Nanobody substitutions against a WYL domain-containing protein

The target was a WYL domain-containing protein from Candidatus Aeolococcaceae, possibly a single domain of it.

Target sequence: MPTHDVTRVIESAVGERQVLRVTYAALDGTTATIEVEPLAIRFNKSKHRVLWVWSRRHGHVEELLWDGIEGAVPTGENFAPRPWIEPES

Starting nanobody, numbered sequentially rather than by an antibody scheme: QVQLQESGGGSVQAGGSLKLSCAASGRTSDILLMGWFRQAPGQDREFVATIMSGGATSYADSVKGRFTISRDNAKNTGYLQMNSLKPEDTAVYYCAARDRNTGRFSSGFDYWGQGTQVTVSS

Structure prediction before any mutation:
């Protein structure tokens, strides 16, 4: 689980559409710092808590496993709302 | 410091099953990832499977549908159920673990076991 401080940053960024720089540990053990537009905090179909993001590097919607989020800081940029549909997990 | 100890390796015929265990001891309070890797002679160590503390999993394509990773967070123990084993699954299997890195950003796994041999004969 991310810390309470990280959780509050993400929840605020979803609500205020703040771009985040997220430090993320993936299931393959890699860690990366990625710039994302946080869209929603949800449970996926496998019942895992996720952060749905628009990935600025890849140009599409992706899920980040909540447990893998190790840090999040606002970049100072906001993003415009975008239509999106939660992908099949 | 965390110590990992694998068990459950051995020899089986092709088509057989084995279940590997990985017991973690020491300072185990927040193990984010547990994983299994394997190394055959003359080959690089390769990824087999991982499981995150929340239960999400990932598998190498070569083992999907045959292997199942699981973990018991209360016991700090990971498992790899290996079904439909093939001779190409023959390797030393290593357990690995990664702590949650609050405030430190690093890639990879922090702790490794000494390995357990799995041999699948045709």
């Amino acid at each position: 689980m991310p810390t309470h401080d990280v959780t509050r940053v993400i929840e605020s960024a979803v609500g205020e559409r703040q771009v985040l720089r997220v430090t993320y540990a993936a299931l393959d053990g890699t860690t990366a710092t990625i710039e994302v537009e946080p869209l929603a905090i949800r449970f996926n179909k496998s019942k895992h808590r996720v952060l749905w993001v628009w990935s600025r590097r890849h140009g599409h919607v992706e899920e980040l496993l909540w447990d893998g989020i190790e840090g999040a800081v606002p970049t100072g940029e906001n993003f415009a709302p975008r239509p999106w549909i939660e992908p099949e997990s | 410091q965390v110590q990992l100890q694998e068990s459950g390796g051995g020899s089986v015929q092709a088509g057989g099953s084995l279940k590997l265990s990985c017991a973690a001891s020491g300072r185990t309070s927040d193990i984010l990832l547990m994983g299994w890797f394997r190394q055959a002679p003359g080959q690089d160590r390769e990824f087999v499977a991982t499981i995150m503390s929340g239960g999400a999993t990932s598998y190498a394509d070569s083992v999907k549908g045959r292997f199942t990773i699981s973990r018991d967070n209360a016991k700090n123990t990971g498992y790899l159920q290996m079904n439909s084993l093939k001779p190409e699954d023959t390797a030393v299997y290593y357990c690995a673990a990664r702590d949650r890195n609050t405030g430190r950003f690093s890639s990879g796994f922090d702790y490794w076991g000494q390995g357990t041999q799995v041999t699948v004969s045709s």

All structures and effects described here were computed, and none was confirmed by experiment.

The first candidate carried S107T in CDR3, where the binder's Ser107 lay against target Thr30 and hydrogen-bonded to the Thr31 backbone. In this binder, S107T did not appreciably alter predicted binding, and the starting design remained the reference. Threonine only grazed target Gly29 and Thr30, and the binder's Gly108 lost its backbone bond to Gly29. The contacts did not explain why these losses cost so little.

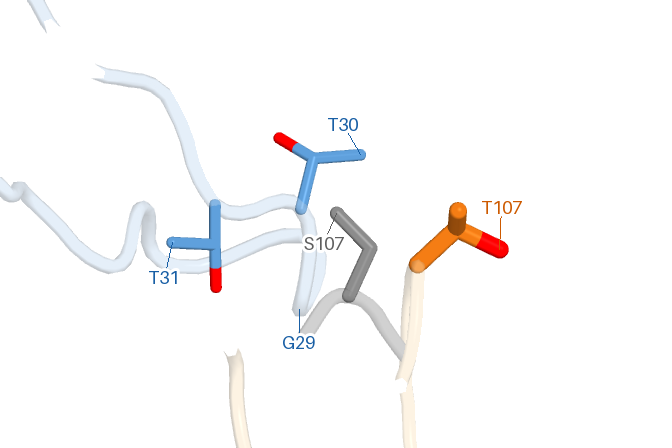
S107T near target Gly29, Thr30 and Thr31, with the old side chain gray, the new one orange and the target blue. Throughout, dashed lines are the polar contacts of just the one model drawn; a bond that most other predictions lack is treated as absent in the text.

T50L and A56F came together in CDR2. Thr50 had hydrogen-bonded to the backbone of target Leu27, while Ala56 touched target Leu27, His48 and Leu65. The pair seemed to diminish predicted affinity greatly, and no reliable complex emerged. Losing the hydroxyl or crowding the site with a ring could each have been responsible.

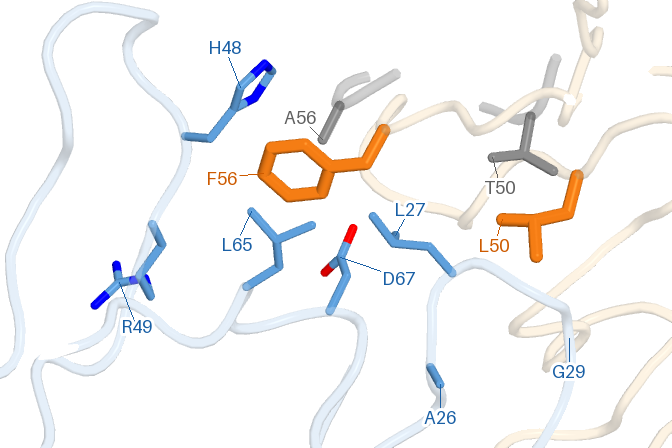
T50L and A56F near target Leu27, His48 and Leu65.

R98K changed a CDR3 arginine that hydrogen-bonded to target Thr31 and formed a salt bridge with Glu70. As a result of R98K, predicted affinity increased, and this candidate became the reference. Lysine kept the Thr31 bond but not the salt bridge. Its slimmer, still positive tip may have fitted better, though the contacts alone did not account for the gain.

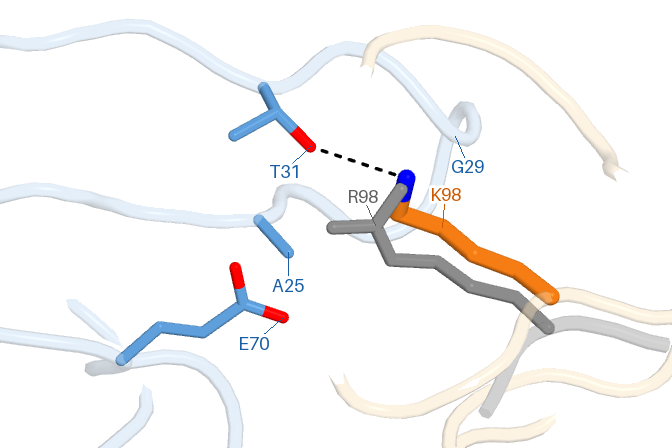
R98K near target Gly29, Thr31 and Glu70.

S107Y replaced the serine bonded to the backbone of target Thr31. With S107Y, predicted binding weakened, and the reference stood. Tyrosine merely brushed target Gly29. Neighboring CDR3 residues gained contacts, including a backbone bond from Ser106 to target Thr31, while the binder's Ala56 lost touch with target Leu27. The large ring may have shifted the binder while contributing little itself.

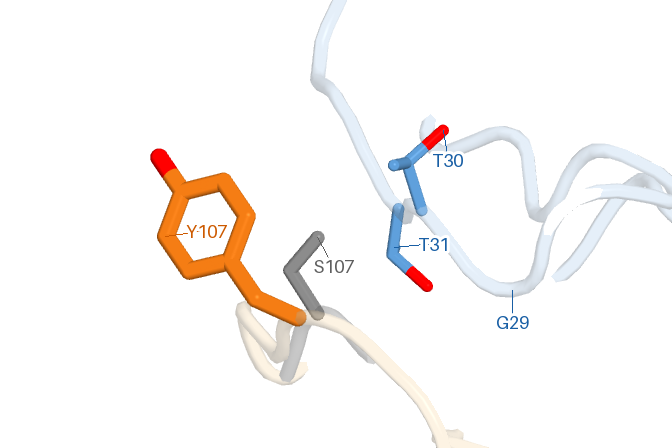
S107Y near target Gly29, Thr30 and Thr31.

K98Y exchanged the lysine bonded to target Thr31 for an aromatic residue. Predicted binding after K98Y was much weaker, with no dependable pose, so lysine stayed. A rigid, neutral ring probably could not replace a flexible, positive hydrogen-bond donor near the target's acidic Glu70.

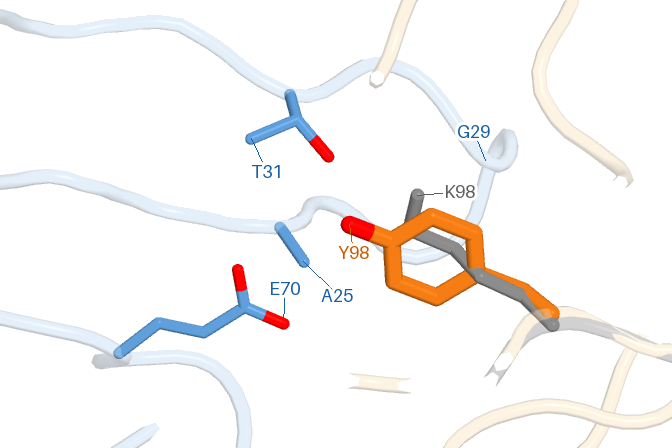
K98Y near target Gly29, Thr31 and Glu70.

The next candidate combined G54A in CDR2 with F105D in CDR3. Gly54 had bonded through its backbone to target Asp67, and Phe105 had rested on target Thr23, Thr31 and Ala32. In this binder, the pair boosted predicted binding, and both entered the reference. Ala54 kept the bond and added packing against Asp67, while Asp105 touched Ala32 and hydrogen-bonded to the backbone and side chain of target Thr33. The binder's Ser53 gained a backbone bond to Asp67 and Lys98 bonded to the target's Gly29 backbone, although Ser107 lost its Thr31 bond. A carboxylate plausibly suited this threonine-rich strand, but neither substitution was tested alone.

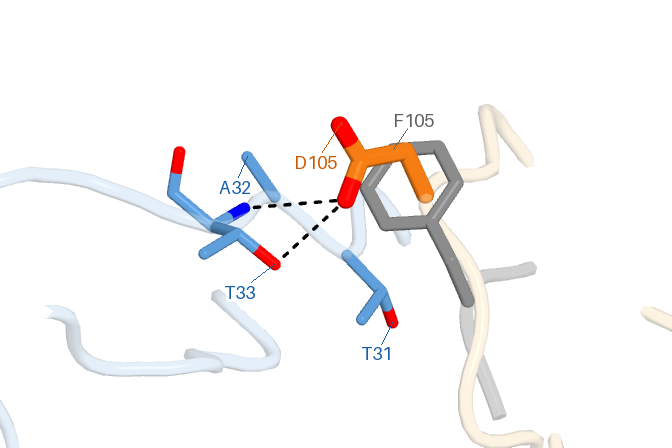
F105D beside target Thr31, Ala32 and Thr33.

L33M altered a CDR1 leucine resting on target Leu27, and the accompanying G55R altered a CDR2 glycine that skimmed target His48. Together they seemed to diminish predicted affinity sharply, yielding no credible complex, and were dropped. Methionine may have fitted Leu27 less well, or arginine may have strained a turn that needed glycine.

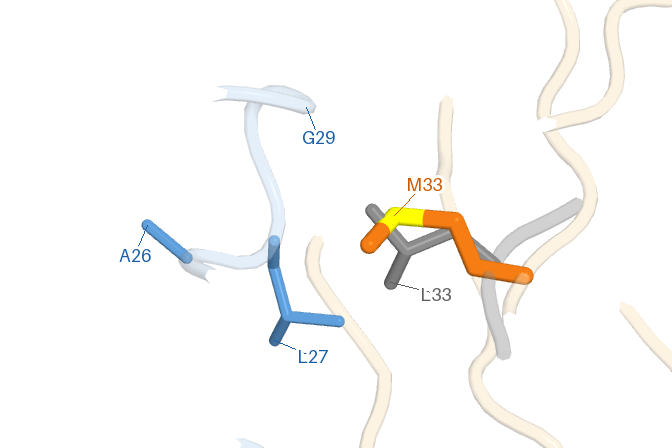
L33M near target Ala26, Leu27 and Gly29.

K98L was paired with N101D in CDR3. Lys98 had lain against target Gly29 and bonded to its backbone, and Asn101 had made a backbone bond to target Glu70. As a result of the pair, predicted affinity decreased steeply, and no pose could be trusted. Leucine had no side-chain donor, and aspartate brought negative charge near Glu70, so either could have hurt.

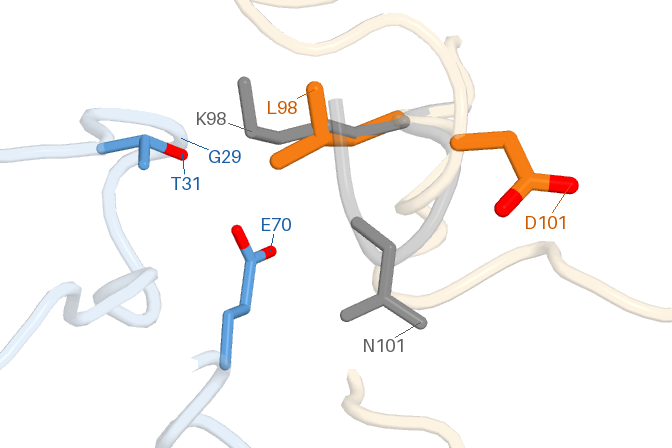
K98L and N101D near target Gly29, Thr31 and Glu70.

L33F and K98S replaced the leucine on target Leu27 and the lysine bonded to target Gly29. With these substitutions, predicted binding weakened greatly, and the binder could not be placed reliably. Serine was probably too short to stand in for lysine, and phenylalanine may have crowded Leu27.

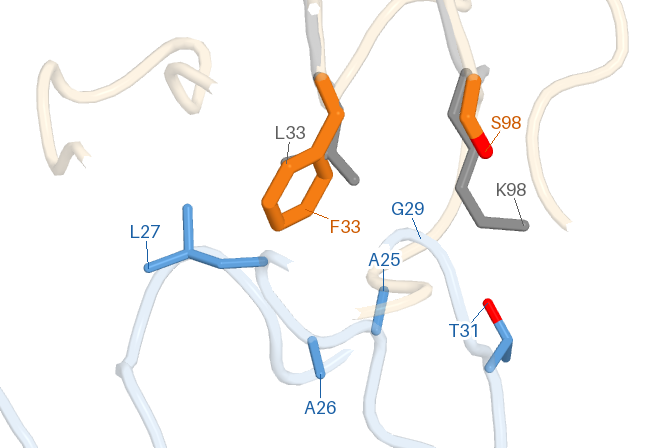
L33F and K98S near target Leu27, Gly29 and Thr31.

S107I and F109T were both in CDR3, where Ser107 now only grazed target Gly29 and Thr30 and Phe109 covered Gly29. Predicted binding after the pair was far weaker, without a convincing pose. Since a target glycine leaves its backbone exposed, removing the flat ring over it may have been costly, though isoleucine could also have disturbed the loop.

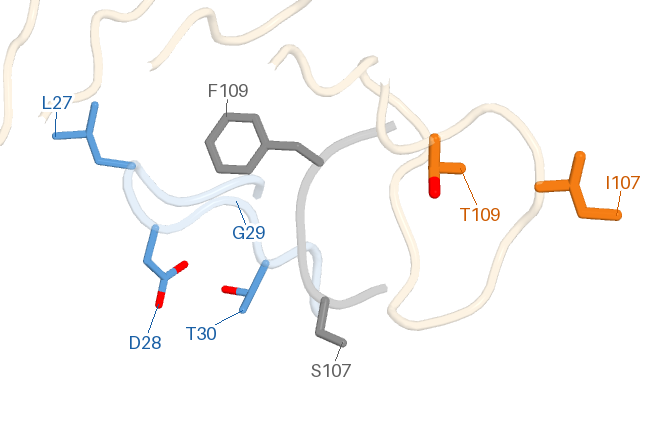
S107I and F109T near target Asp28, Gly29 and Thr30.

L32Y changed a CDR1 leucine in light contact with target Ala25, Asp67 and Glu70, and K98P removed the lysine bonded to target Gly29. In this binder, the pair strongly reduced predicted binding and left the pose uncertain. Proline lacked a donor and may have distorted the base of CDR3, while tyrosine's part could not be separated.

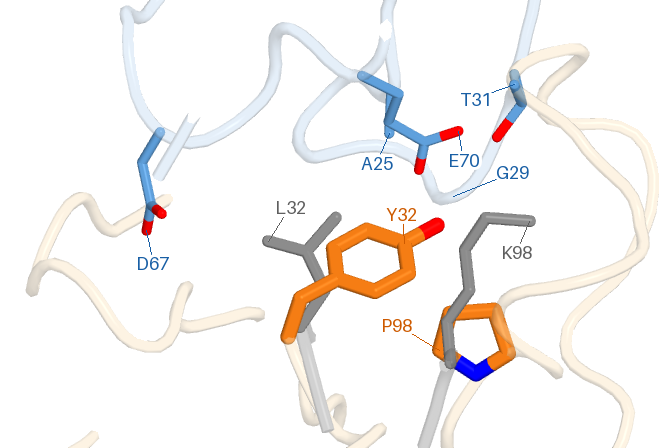
L32Y and K98P near target Gly29, Asp67 and Glu70.

D99L and S107N followed in CDR3. Asp99 had no consistent target contact, and Ser107 skimmed target Gly29 and Thr30. The pair seemed to enhance predicted affinity and was carried into the reference. Leu99 just reached target Glu70, Asn107 made the same light contacts as serine, and the binder's Asp105 gained packing on target Thr31. These small changes explained little, although removing a negative charge near Glu70 may have helped.

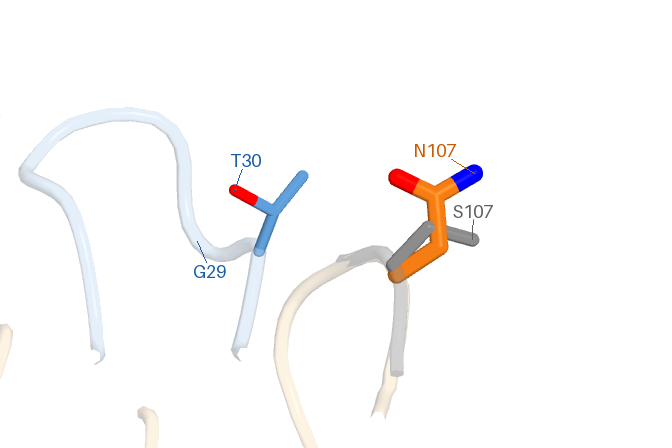
S107N beside target Gly29 and Thr30.

T50S and S53T swapped hydroxyl residues in CDR2. Thr50 had both touched target Leu27 and bonded to its backbone, and Ser53 had bonded to target Asp67 through backbone and side chain. As a result of the pair, predicted affinity decreased, and the reference was kept. Ser50 retained the bond but lost the packing, and Thr53 retained only its backbone bond. Either loss could have outweighed a new contact between the binder's Met52 and target Ala26.

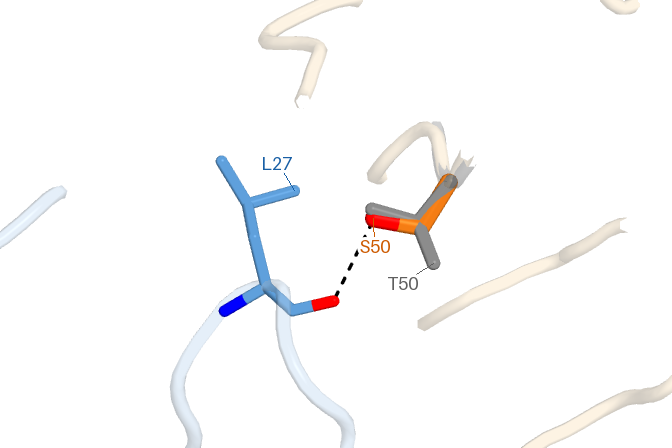
T50S beside target Leu27.

A56M enlarged the alanine against target His48 and Leu65, and G108T replaced the CDR3 glycine whose backbone bonded to that of target Gly29. With both, predicted binding weakened greatly. Met56 additionally reached target Leu27 and the binder's Ala54 gained a backbone bond to His48, but Thr108 lost the Gly29 bond. Disrupted backbone pairing, crowding at position 56, or both may have been the cause.

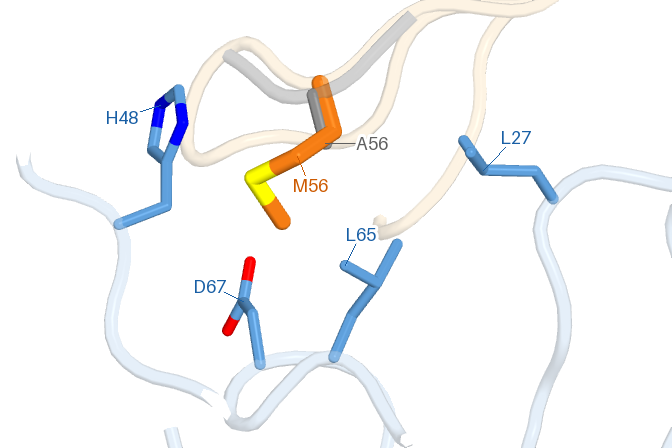
A56M near target Leu27, His48 and Leu65.

M52H replaced the CDR2 methionine nestled among target Leu27, Leu65, Asp67 and Gly68. Predicted binding after M52H was much weaker, and no trustworthy complex was found. A stiff, polar ring probably suited this largely nonpolar patch less than a pliable hydrophobic chain did.

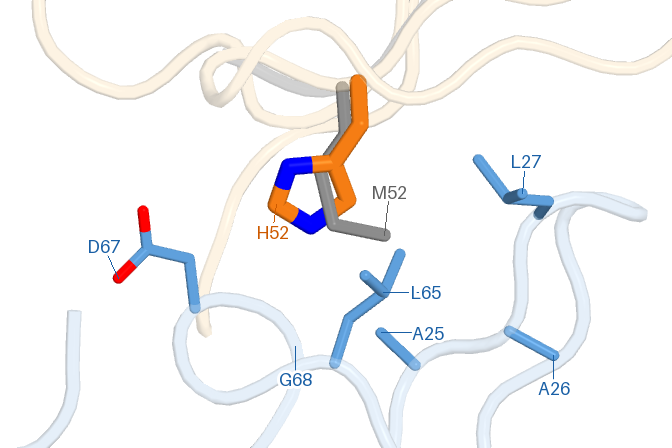
M52H among target Leu27, Leu65, Asp67 and Gly68.

K98Y was revisited alongside D105F. Lys98 had bonded to target Gly29 and Thr31, while Asp105 had touched target Thr31 and Ala32 and bonded to Thr33. In this binder, the pair severely reduced predicted binding, with no reliable pose. K98Y alone had done likewise earlier, so this said little about restoring Phe105.

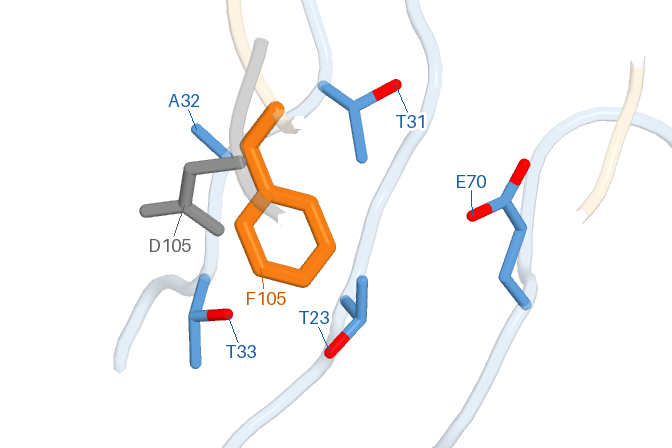
K98Y and D105F near target Thr31, Thr33 and Glu70.

A56I put a branched side chain in place of the alanine touching target His48 and Leu65. It seemed to diminish predicted affinity greatly and was not kept. Isoleucine added contact with target Leu27, but the binder's Met52 lost contact with target Gly68. Extra bulk probably displaced CDR2, consistent with the candidates carrying phenylalanine or methionine here.

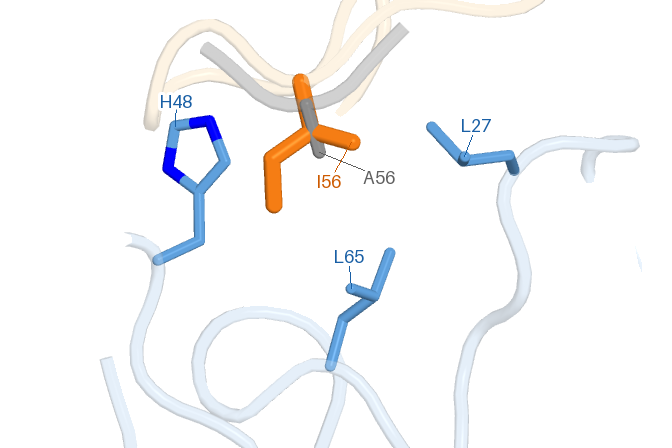
A56I near target Leu27, His48 and Leu65.

M52R introduced a charge where methionine met target Leu27, Leu65, Asp67 and Gly68. As a result of M52R, predicted affinity fell sharply, and the pose was unresolved. Although Asp67 offered a possible partner, the leucines apparently favored a nonpolar neighbor, as histidine had also suggested.

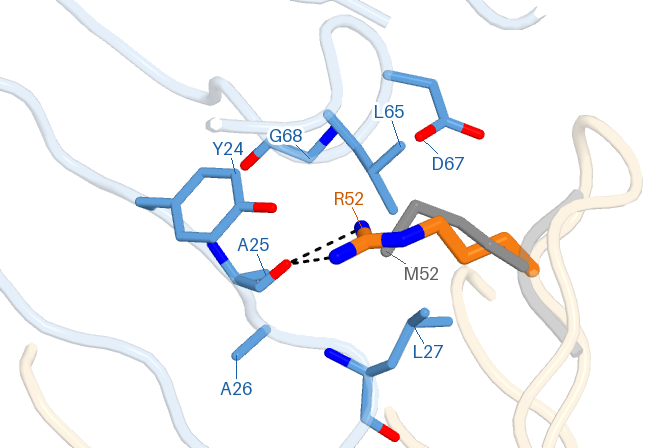
M52R among target Leu27, Leu65, Asp67 and Gly68.

The best design overall carried G54A, R98K, D99L, F105D and S107N. It had a confidently modelled interface and was predicted to bind far better than the starting nanobody.

Final sequence: QVQLQESGGGSVQAGGSLKLSCAASGRTSDILLMGWFRQAPGQDREFVATIMSAGATSYADSVKGRFTISRDNAKNTGYLQMNSLKPEDTAVYYCAAKLRNTGRDSNGFDYWGQGTQVTVSS

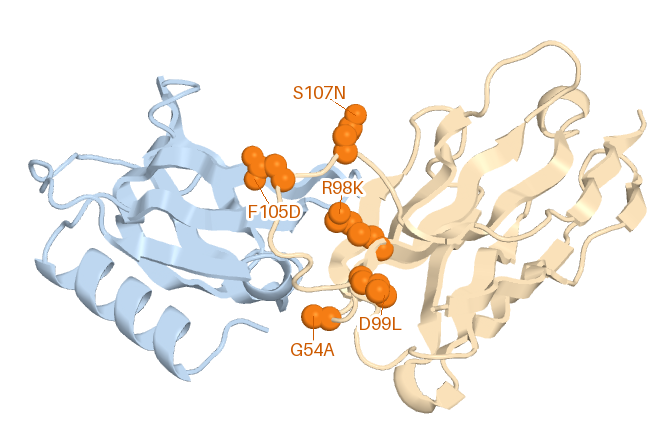
The final complex, with the target pale blue, the binder pale orange and side chains differing from the start as orange spheres.

Around target Leu27 and Leu65, the predictions favored a flexible hydrophobic methionine at binder position 52 and a small alanine at 56, supported by Leu33 and Thr50. At target Asp67, they favored hydrogen bonds from the binder's Ser53 and Ala54 and a salt bridge from Arg100, which was never varied. Along the target strand from Gly29 to Thr33, they favored a long, positive donor at binder position 98, lysine over arginine, with Asp105 bonding to Thr33, Ser106 and Gly108 pairing backbone to backbone, and Phe109 covering Gly29. Leu99 and Asn107 were favored together despite little direct contact.

The clearest things to avoid, by these predictions, were histidine or arginine at binder position 52, added bulk at 56, and tyrosine at 98 or 107. Every candidate without a positive residue at 98 fared badly. Preferences at 33, 50, 53, 54, 99, 105, 108 and 109 were less certain, since they came only from paired substitutions.